The target is the plasmid replication, integration and excision activator from the Terrabacteria group, possibly a single domain of it.

Target sequence: MPAIFHVDQAATFSMVMFLSSAPKMQFGTQQQDTAKDGTPKWEVQVVASFTQFGRTENEILKVGVLSHTDPAKPLNGMPQPVELAGFRVGVTPAEKRTDRNGNEKIMGGTAWYQADEIRPLSGVPTSRKAAASQEG

Starting binder: SRRRSRREIFREFLRELLRLLRELKESGDPELYREASEVMTELMEAVIEGNFSPKRINIVMVMFEMFIAAANDPEKLEDFIEFLEEIAEDE

A model of the two together, with the target as the first chain:
Amino acid sequence: MPAIFHVDQAATFSMVMFLSSAPKMQFGTQQQDTAKDGTPKWEVQVVASFTQFGRTENEILKVGVLSHTDPAKPLNGMPQPVELAGFRVGVTPAEKRTDRNGNEKIMGGTAWYQADEIRPLSGVPTSRKAAASQEG
Amino acid sequence: SRRRSRREIFREFLRELLRLLRELKESGDPELYREASEVMTELMEAVIEGNFSPKRINIVMVMFEMFIAAANDPEKLEDFIEFLEEIAEDE
């Protein structure tokens, strides 16, 4: 079982900006992938900003979300600062394998990201308020 | 599979954004703001995943801040258009 670590977003990043949401497709098909219980999988792209060694870094994170509806719906699909509710990182364990010649290889050790939902930040316009203003 | 230079890609995004935002300024049509948001998203994806310079990535981060500020404020929309015009001239 890979280890899963819950992330304190505010301690880790200075900004998390929602970019897009898309259904996560099964490889080689046009069908949305699902969890074991049938819940649809989504891939949410965010840009995360953080400071490391006195430098600001920006990275796209691909965050998996399990949801029956598009997780970007509360955001009206619009780029904006967000909170990743239940934000967590998992790591596929690294393991050594020995081939037929006795050579050792290290496999795995990759990270993946998940959240339960994507929320607008407190004080940011809600979908009702933002939608009315854009029409206006 | 056809590829343009990073500079050409960046310039094309800027031109498309300017066209949409100038039309938005004239019409006030919220659909144009939505279309611009899609272009902004594609641009951010292109510069980060395409390993563009930190300068260009930082410019796009500032563009997002100004774009969000422009949603309901015609003066901020004008400021953003002027900012984009300056960037386009420097590229």

All structures and outcomes here are computed predictions, and none has been measured experimentally.

## Variant 1: position 68

Problem: What happens on changing isoleucine 68 to tyrosine in the binder's helix 3?

Solution: Predicted affinity decreases. Ile68 only grazes target Met17, Pro79, Gln80 and Pro81, and the tyrosine variant has no reliable pose. The ring may be too bulky here. The starting design remains the baseline.

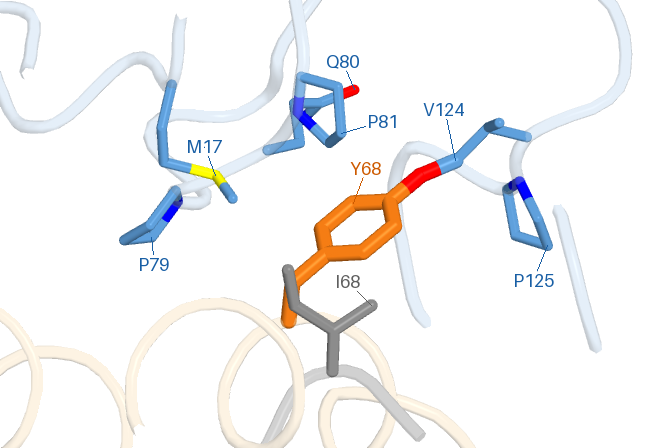
Isoleucine 68 (gray) to tyrosine (orange), with target residues including Met17, Pro79, Gln80 and Pro81 in blue. Here and below, any dashes link polar atoms that lie close in one sampled model; some don't hold up in repeat predictions, and the text doesn't count them.

## Variant 2: position 41

Problem: What does threonine 41 to leucine do in helix 2?

Solution: The modelled interface deteriorates, and Thr41 stays. Threonine rests against target Leu19, whereas the leucine variant cannot be placed with confidence. Leucine branches farther from the backbone, so its shape may fit poorly.

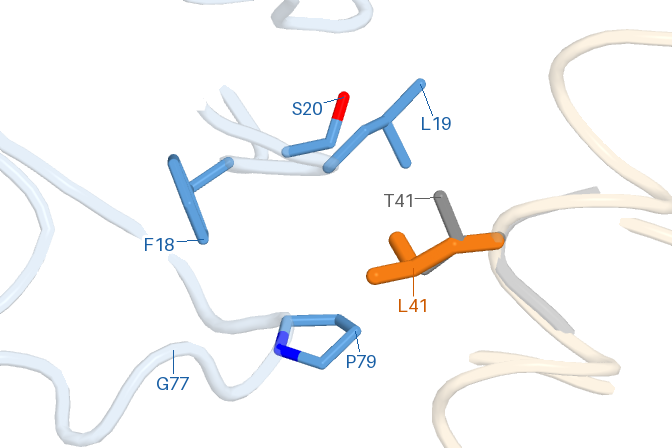
Threonine 41 to leucine, laid onto the earlier design's pose near target Leu19 and Pro79.

## Variant 3: positions 42 and 64

Problem: How does glutamate 42 to lysine fare alongside phenylalanine 64 to methionine?

Solution: The pair brings a predicted gain and enters the baseline. Position 42 in helix 2 has no lasting target contact in either form. In helix 3, Phe64 touches target Met17, Leu19 and Pro79, while Met64 keeps Met17 and Pro79. A flexible chain may suit this nonpolar patch, but neither substitution is tested alone.

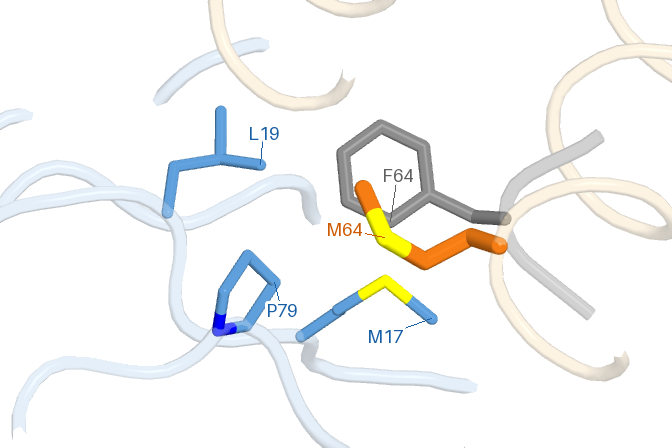
Phenylalanine 64 to methionine, with target Met17, Leu19 and Pro79.

## Variant 4: position 34

Problem: What follows from arginine 34 to tryptophan in helix 2?

Solution: Computed binding goes down, so Arg34 stays. Here arginine only brushes target Met78, while tryptophan lies against Asn76, Met78, Ser127 and Arg128. Binder Ile68 gains contact with target Pro81, but binder Thr41 loses both its packing and its backbone hydrogen bond with target Leu19. The large ring seems to shift the binder at that contact's expense.

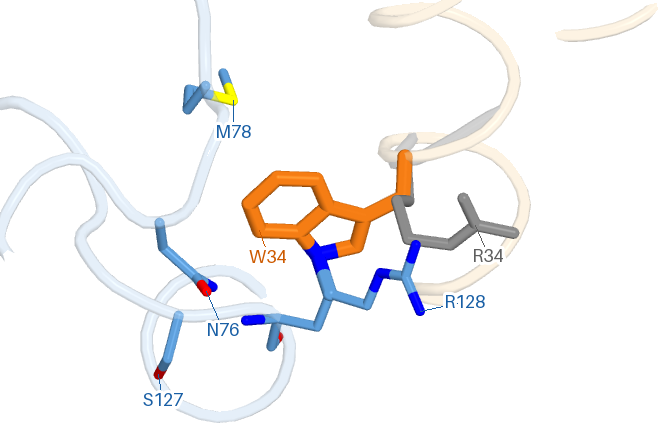
Arginine 34 to tryptophan near target Asn76, Met78, Ser127 and Arg128, with the old binder laid onto the new pose.

## Variant 5: positions 38 and 72

Problem: What comes of glutamate 38 to glutamine with asparagine 72 to glycine?

Solution: Predicted affinity increases, and both are kept. Neither position 38 in helix 2 nor position 72 in a loop touches the target consistently, before or after. Contacts do not explain the gain, and the credit cannot be divided.

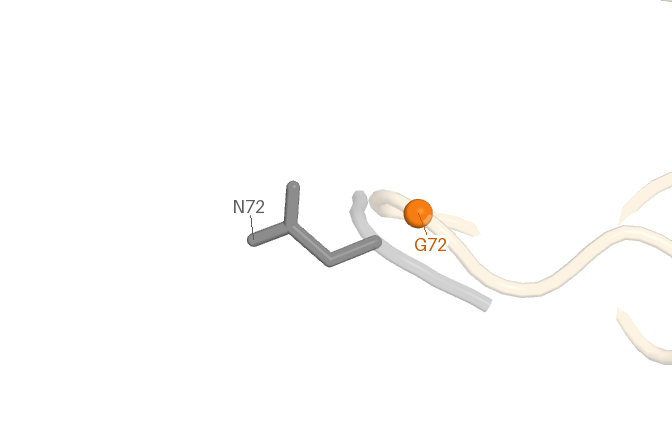
Asparagine 72 to glycine, with no target residue close enough to draw.

## Variant 6: position 30

Problem: How does the design respond to proline 30 to glutamate in helix 2?

Solution: The modelled interface improves, and Glu30 joins the baseline. Neither residue holds a steady target contact, so any cause is probably indirect, perhaps a change in local helix geometry or charge.

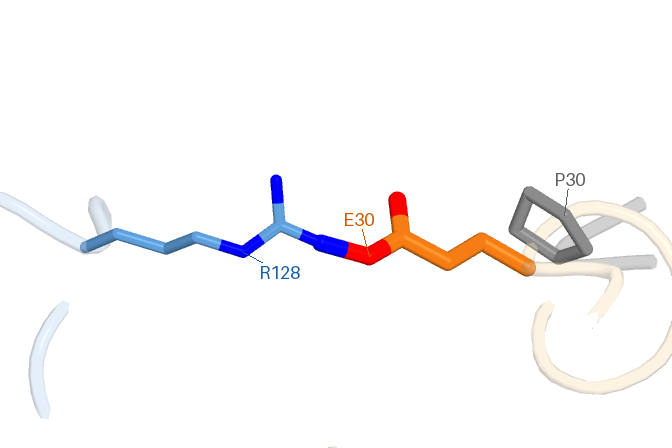
Proline 30 to glutamate, with target Arg128.

## Variant 7: position 57

Problem: What is the effect of isoleucine 57 to leucine in helix 3?

Solution: There is a large predicted loss, and Ile57 stays. Both isomers touch target Asn58, but binder Glu49 loses its contact with target Ile60. Moving the side chain's branch may disturb how this end of the binder sits.

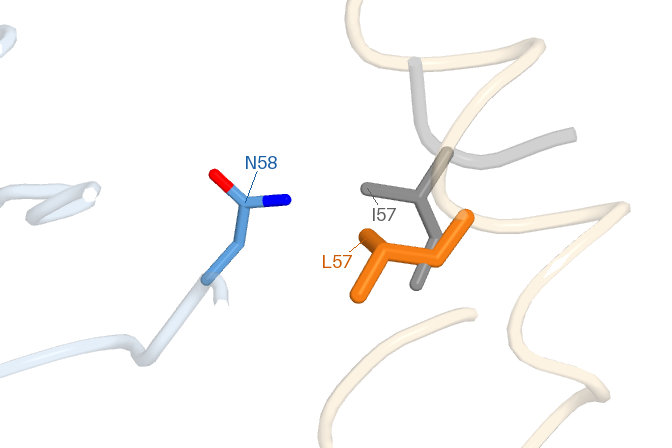
Isoleucine 57 to leucine, with target Asn58.

## Variant 8: positions 48 and 61

Problem: What happens with isoleucine 48 to valine plus methionine 61 to isoleucine?

Solution: Computed binding goes down sharply, and neither is kept. Ile48 in helix 2 covers target Val47, Glu59 and Ile60, and Met61 in helix 3 also reaches Val47. The variant has no dependable pose. Both replacements are shorter and may fall short of the target's strands, though either could be responsible.

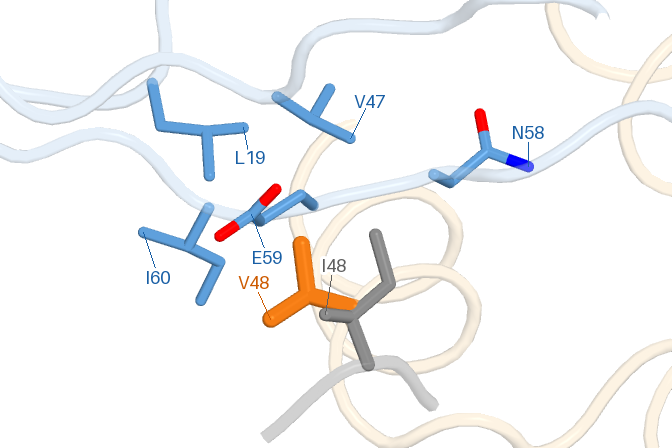
Isoleucine 48 to valine, with target residues including Val47, Glu59 and Ile60.

## Variant 9: positions 30 and 57

Problem: How does glutamate 30 to aspartate combine with isoleucine 57 to leucine?

Solution: Predicted affinity decreases greatly, leaving the baseline as it is. Position 30 still has no steady target contact, and position 57 still meets target Asn58. Leu57 is the likelier cause, since it produces a large loss alone.

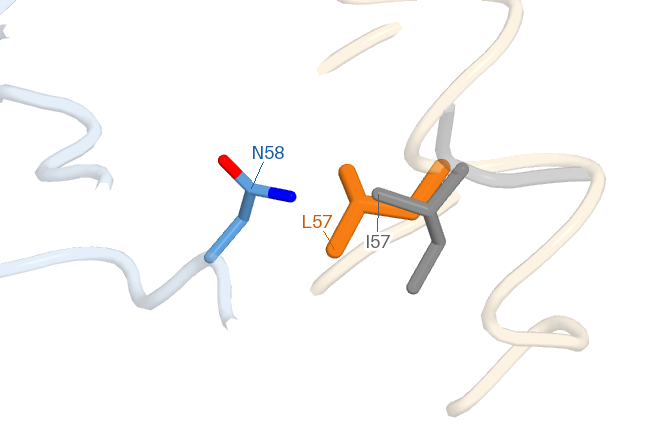
Isoleucine 57 to leucine beside target Asn58, in the variant that also carries Asp30.

## Variant 10: position 64

Problem: What does methionine 64 to tyrosine do in helix 3?

Solution: The modelled interface deteriorates severely, so Met64 remains. Methionine nestles against target Met17 and Pro79, while the tyrosine variant gives no trustworthy pose. Since phenylalanine occupies this site in the starting complex, the trouble may be tyrosine's added hydroxyl on a nonpolar patch.

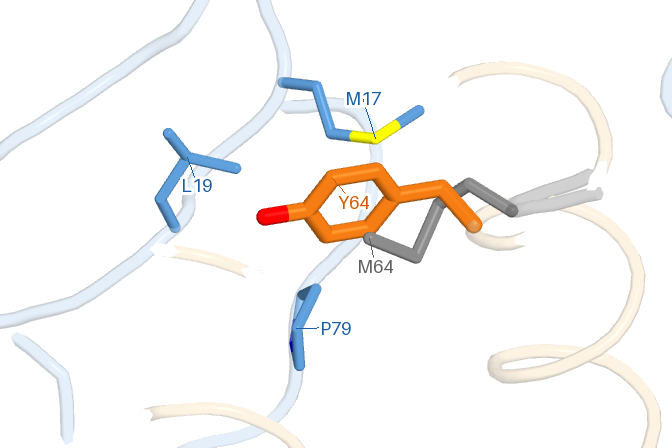
Methionine 64 to tyrosine, with target Met17, Leu19 and Pro79.

## Variant 11: position 44

Problem: What results from methionine 44 to valine in helix 2?

Solution: Computed binding goes up, and Val44 is carried forward. Methionine touches target Leu19 and Val47, while valine touches only Leu19 in this model. Added contact cannot explain the gain, but a compact side chain may let the helix settle more easily.

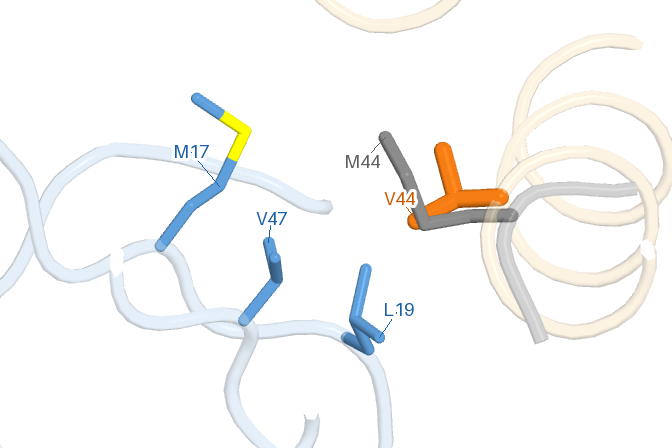
Methionine 44 to valine, with target Met17, Leu19 and Val47.

## Variant 12: position 33

Problem: How does tyrosine 33 to glutamine in helix 2 fare?

Solution: The result is a large predicted loss, and Tyr33 is retained. Both residues touch target Met78, but binder Arg34 loses the hydrogen bond it makes in this baseline to the backbone of target Asn76. The aromatic face probably supports the methionine and its loop better than a polar amide does.

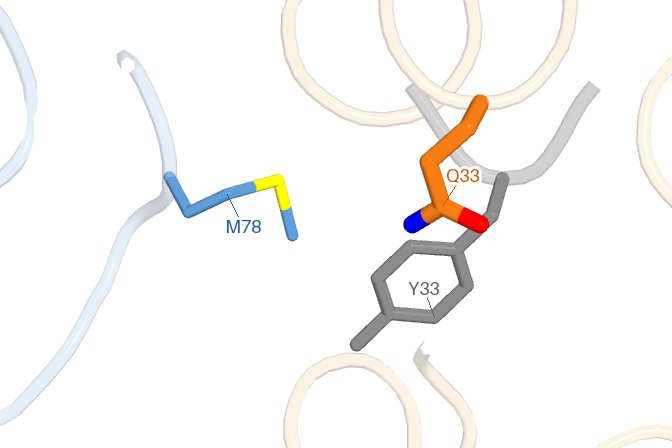
Tyrosine 33 to glutamine, with target Met78.

## Variant 13: position 68

Problem: What follows from isoleucine 68 to methionine in helix 3?

Solution: Predicted affinity decreases, and Ile68 stays. Isoleucine now sits against target Met17, whereas methionine merely skims Met17, Pro79, Gln80 and Pro81. Binder Glu45 also loses contact with target Ile60. Like the tyrosine result, this suggests that a compact side chain fits best.

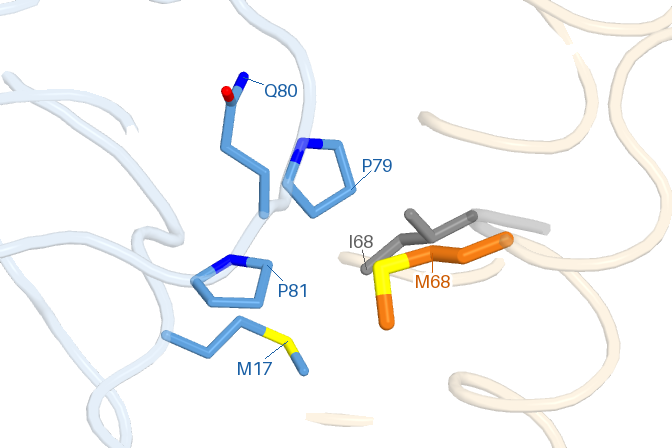
Isoleucine 68 to methionine, with target Met17, Pro79, Gln80 and Pro81.

## Variant 14: positions 41 and 45

Problem: What comes of threonine 41 to isoleucine with glutamate 45 to isoleucine, both in helix 2?

Solution: The modelled interface improves, and both enter the baseline. Ile41 keeps target Leu19 and adds Pro79. Position 45 trades a hydrogen bond to target Gln45 and contact with Ile60 for packing against Leu19, and binder Glu49 also leaves Ile60. More nonpolar cover for Leu19 may outweigh these losses. Unlike leucine, isoleucine preserves threonine's branching near the backbone, though neither substitution can be credited alone.

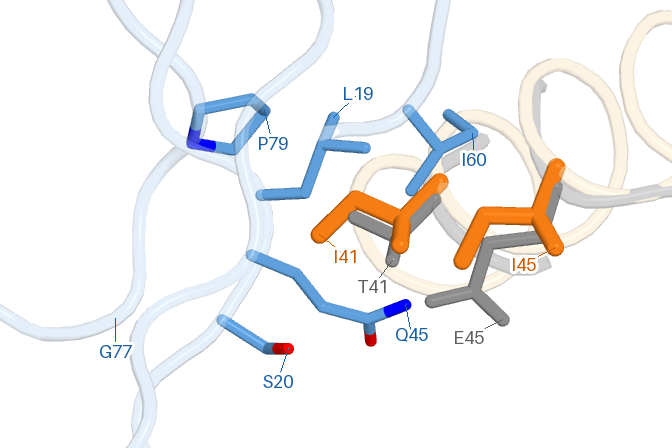
Threonine 41 to isoleucine and glutamate 45 to isoleucine, with target residues including Leu19, Gln45, Ile60 and Pro79.

## Variant 15: positions 45 and 48

Problem: What is the effect of isoleucine 45 to lysine with isoleucine 48 to aspartate?

Solution: Computed binding goes down steeply, and both isoleucines stay. In helix 2, Ile45 lies on target Leu19, and Ile48 on Val47, Asn58 and Ile60. The variant's pose is uncertain. Burying charges against this largely nonpolar surface is probably costly, though the two effects are not separated.

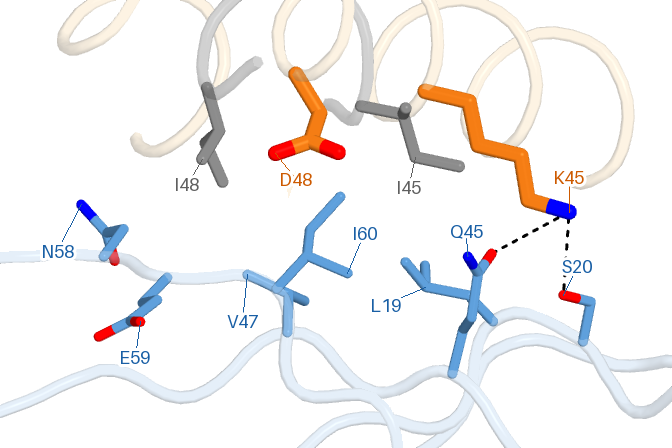
Isoleucine 45 to lysine and isoleucine 48 to aspartate, with target residues including Leu19, Val47, Asn58 and Ile60.

## Variant 16: positions 34 and 68

Problem: How does arginine 34 to tyrosine fare with isoleucine 68 to tyrosine?

Solution: The pair gives a predicted loss and is dropped. Position 34 exchanges its hydrogen bond to the backbone of target Asn76 for contact with Gly77 and Met78. Position 68 leaves target Met17 for Gln80, Pro81 and Thr126, and binder Ile48 loses target Val47. The rings may draw the binder away from its main contacts.

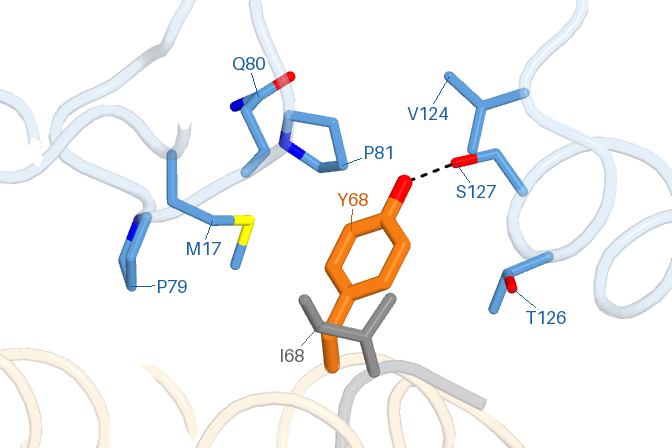
Isoleucine 68 to tyrosine, with target residues including Met17, Gln80, Pro81 and Thr126.

## What the target wants

The best design is variant 14, with a confidently modelled interface and far better predicted binding than the start. It carries Glu30, Gln38, Ile41, Lys42, Val44, Ile45, Met64 and Gly72.

Final binder: SRRRSRREIFREFLRELLRLLRELKESGDEELYREASQVMIKLVIAVIEGNFSPKRINIVMVMMEMFIAAAGDPEKLEDFIEFLEEIAEDE

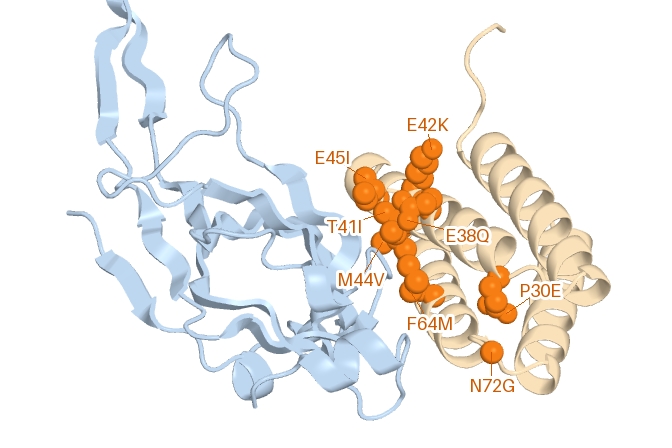
The final complex, with the target pale blue, the binder pale orange and the side chains that differ from the start as orange spheres.

The predictions favor closely fitted nonpolar side chains over the target's strands. Binder Ile41, Val44 and Ile45, all compact and branched, surround target Leu19, with Val44 also touching Val47 in the final model. Binder Ile48, Ile57 and the longer Met61 together cover target Val47, Asn58 and Ile60. Flexible Met64 and compact Ile68 serve target Met17.

At the target's loop, the predictions favor aromatic Tyr33 against Met78 and Arg34 donating a hydrogen bond to the Asn76 backbone. The binder's small Ser37 lies against target Met78 and Pro79.

They disfavor leucine at binder positions 41 and 57, glutamine at 33, large rings at 34, tyrosine at 64 or 68, and methionine at 68. Shortening 48 and 61 together, or charging 45 and 48 together, also fares poorly. In these models, extra contacts from a larger side chain do not make up for disturbing the fit around target Leu19 and Val47.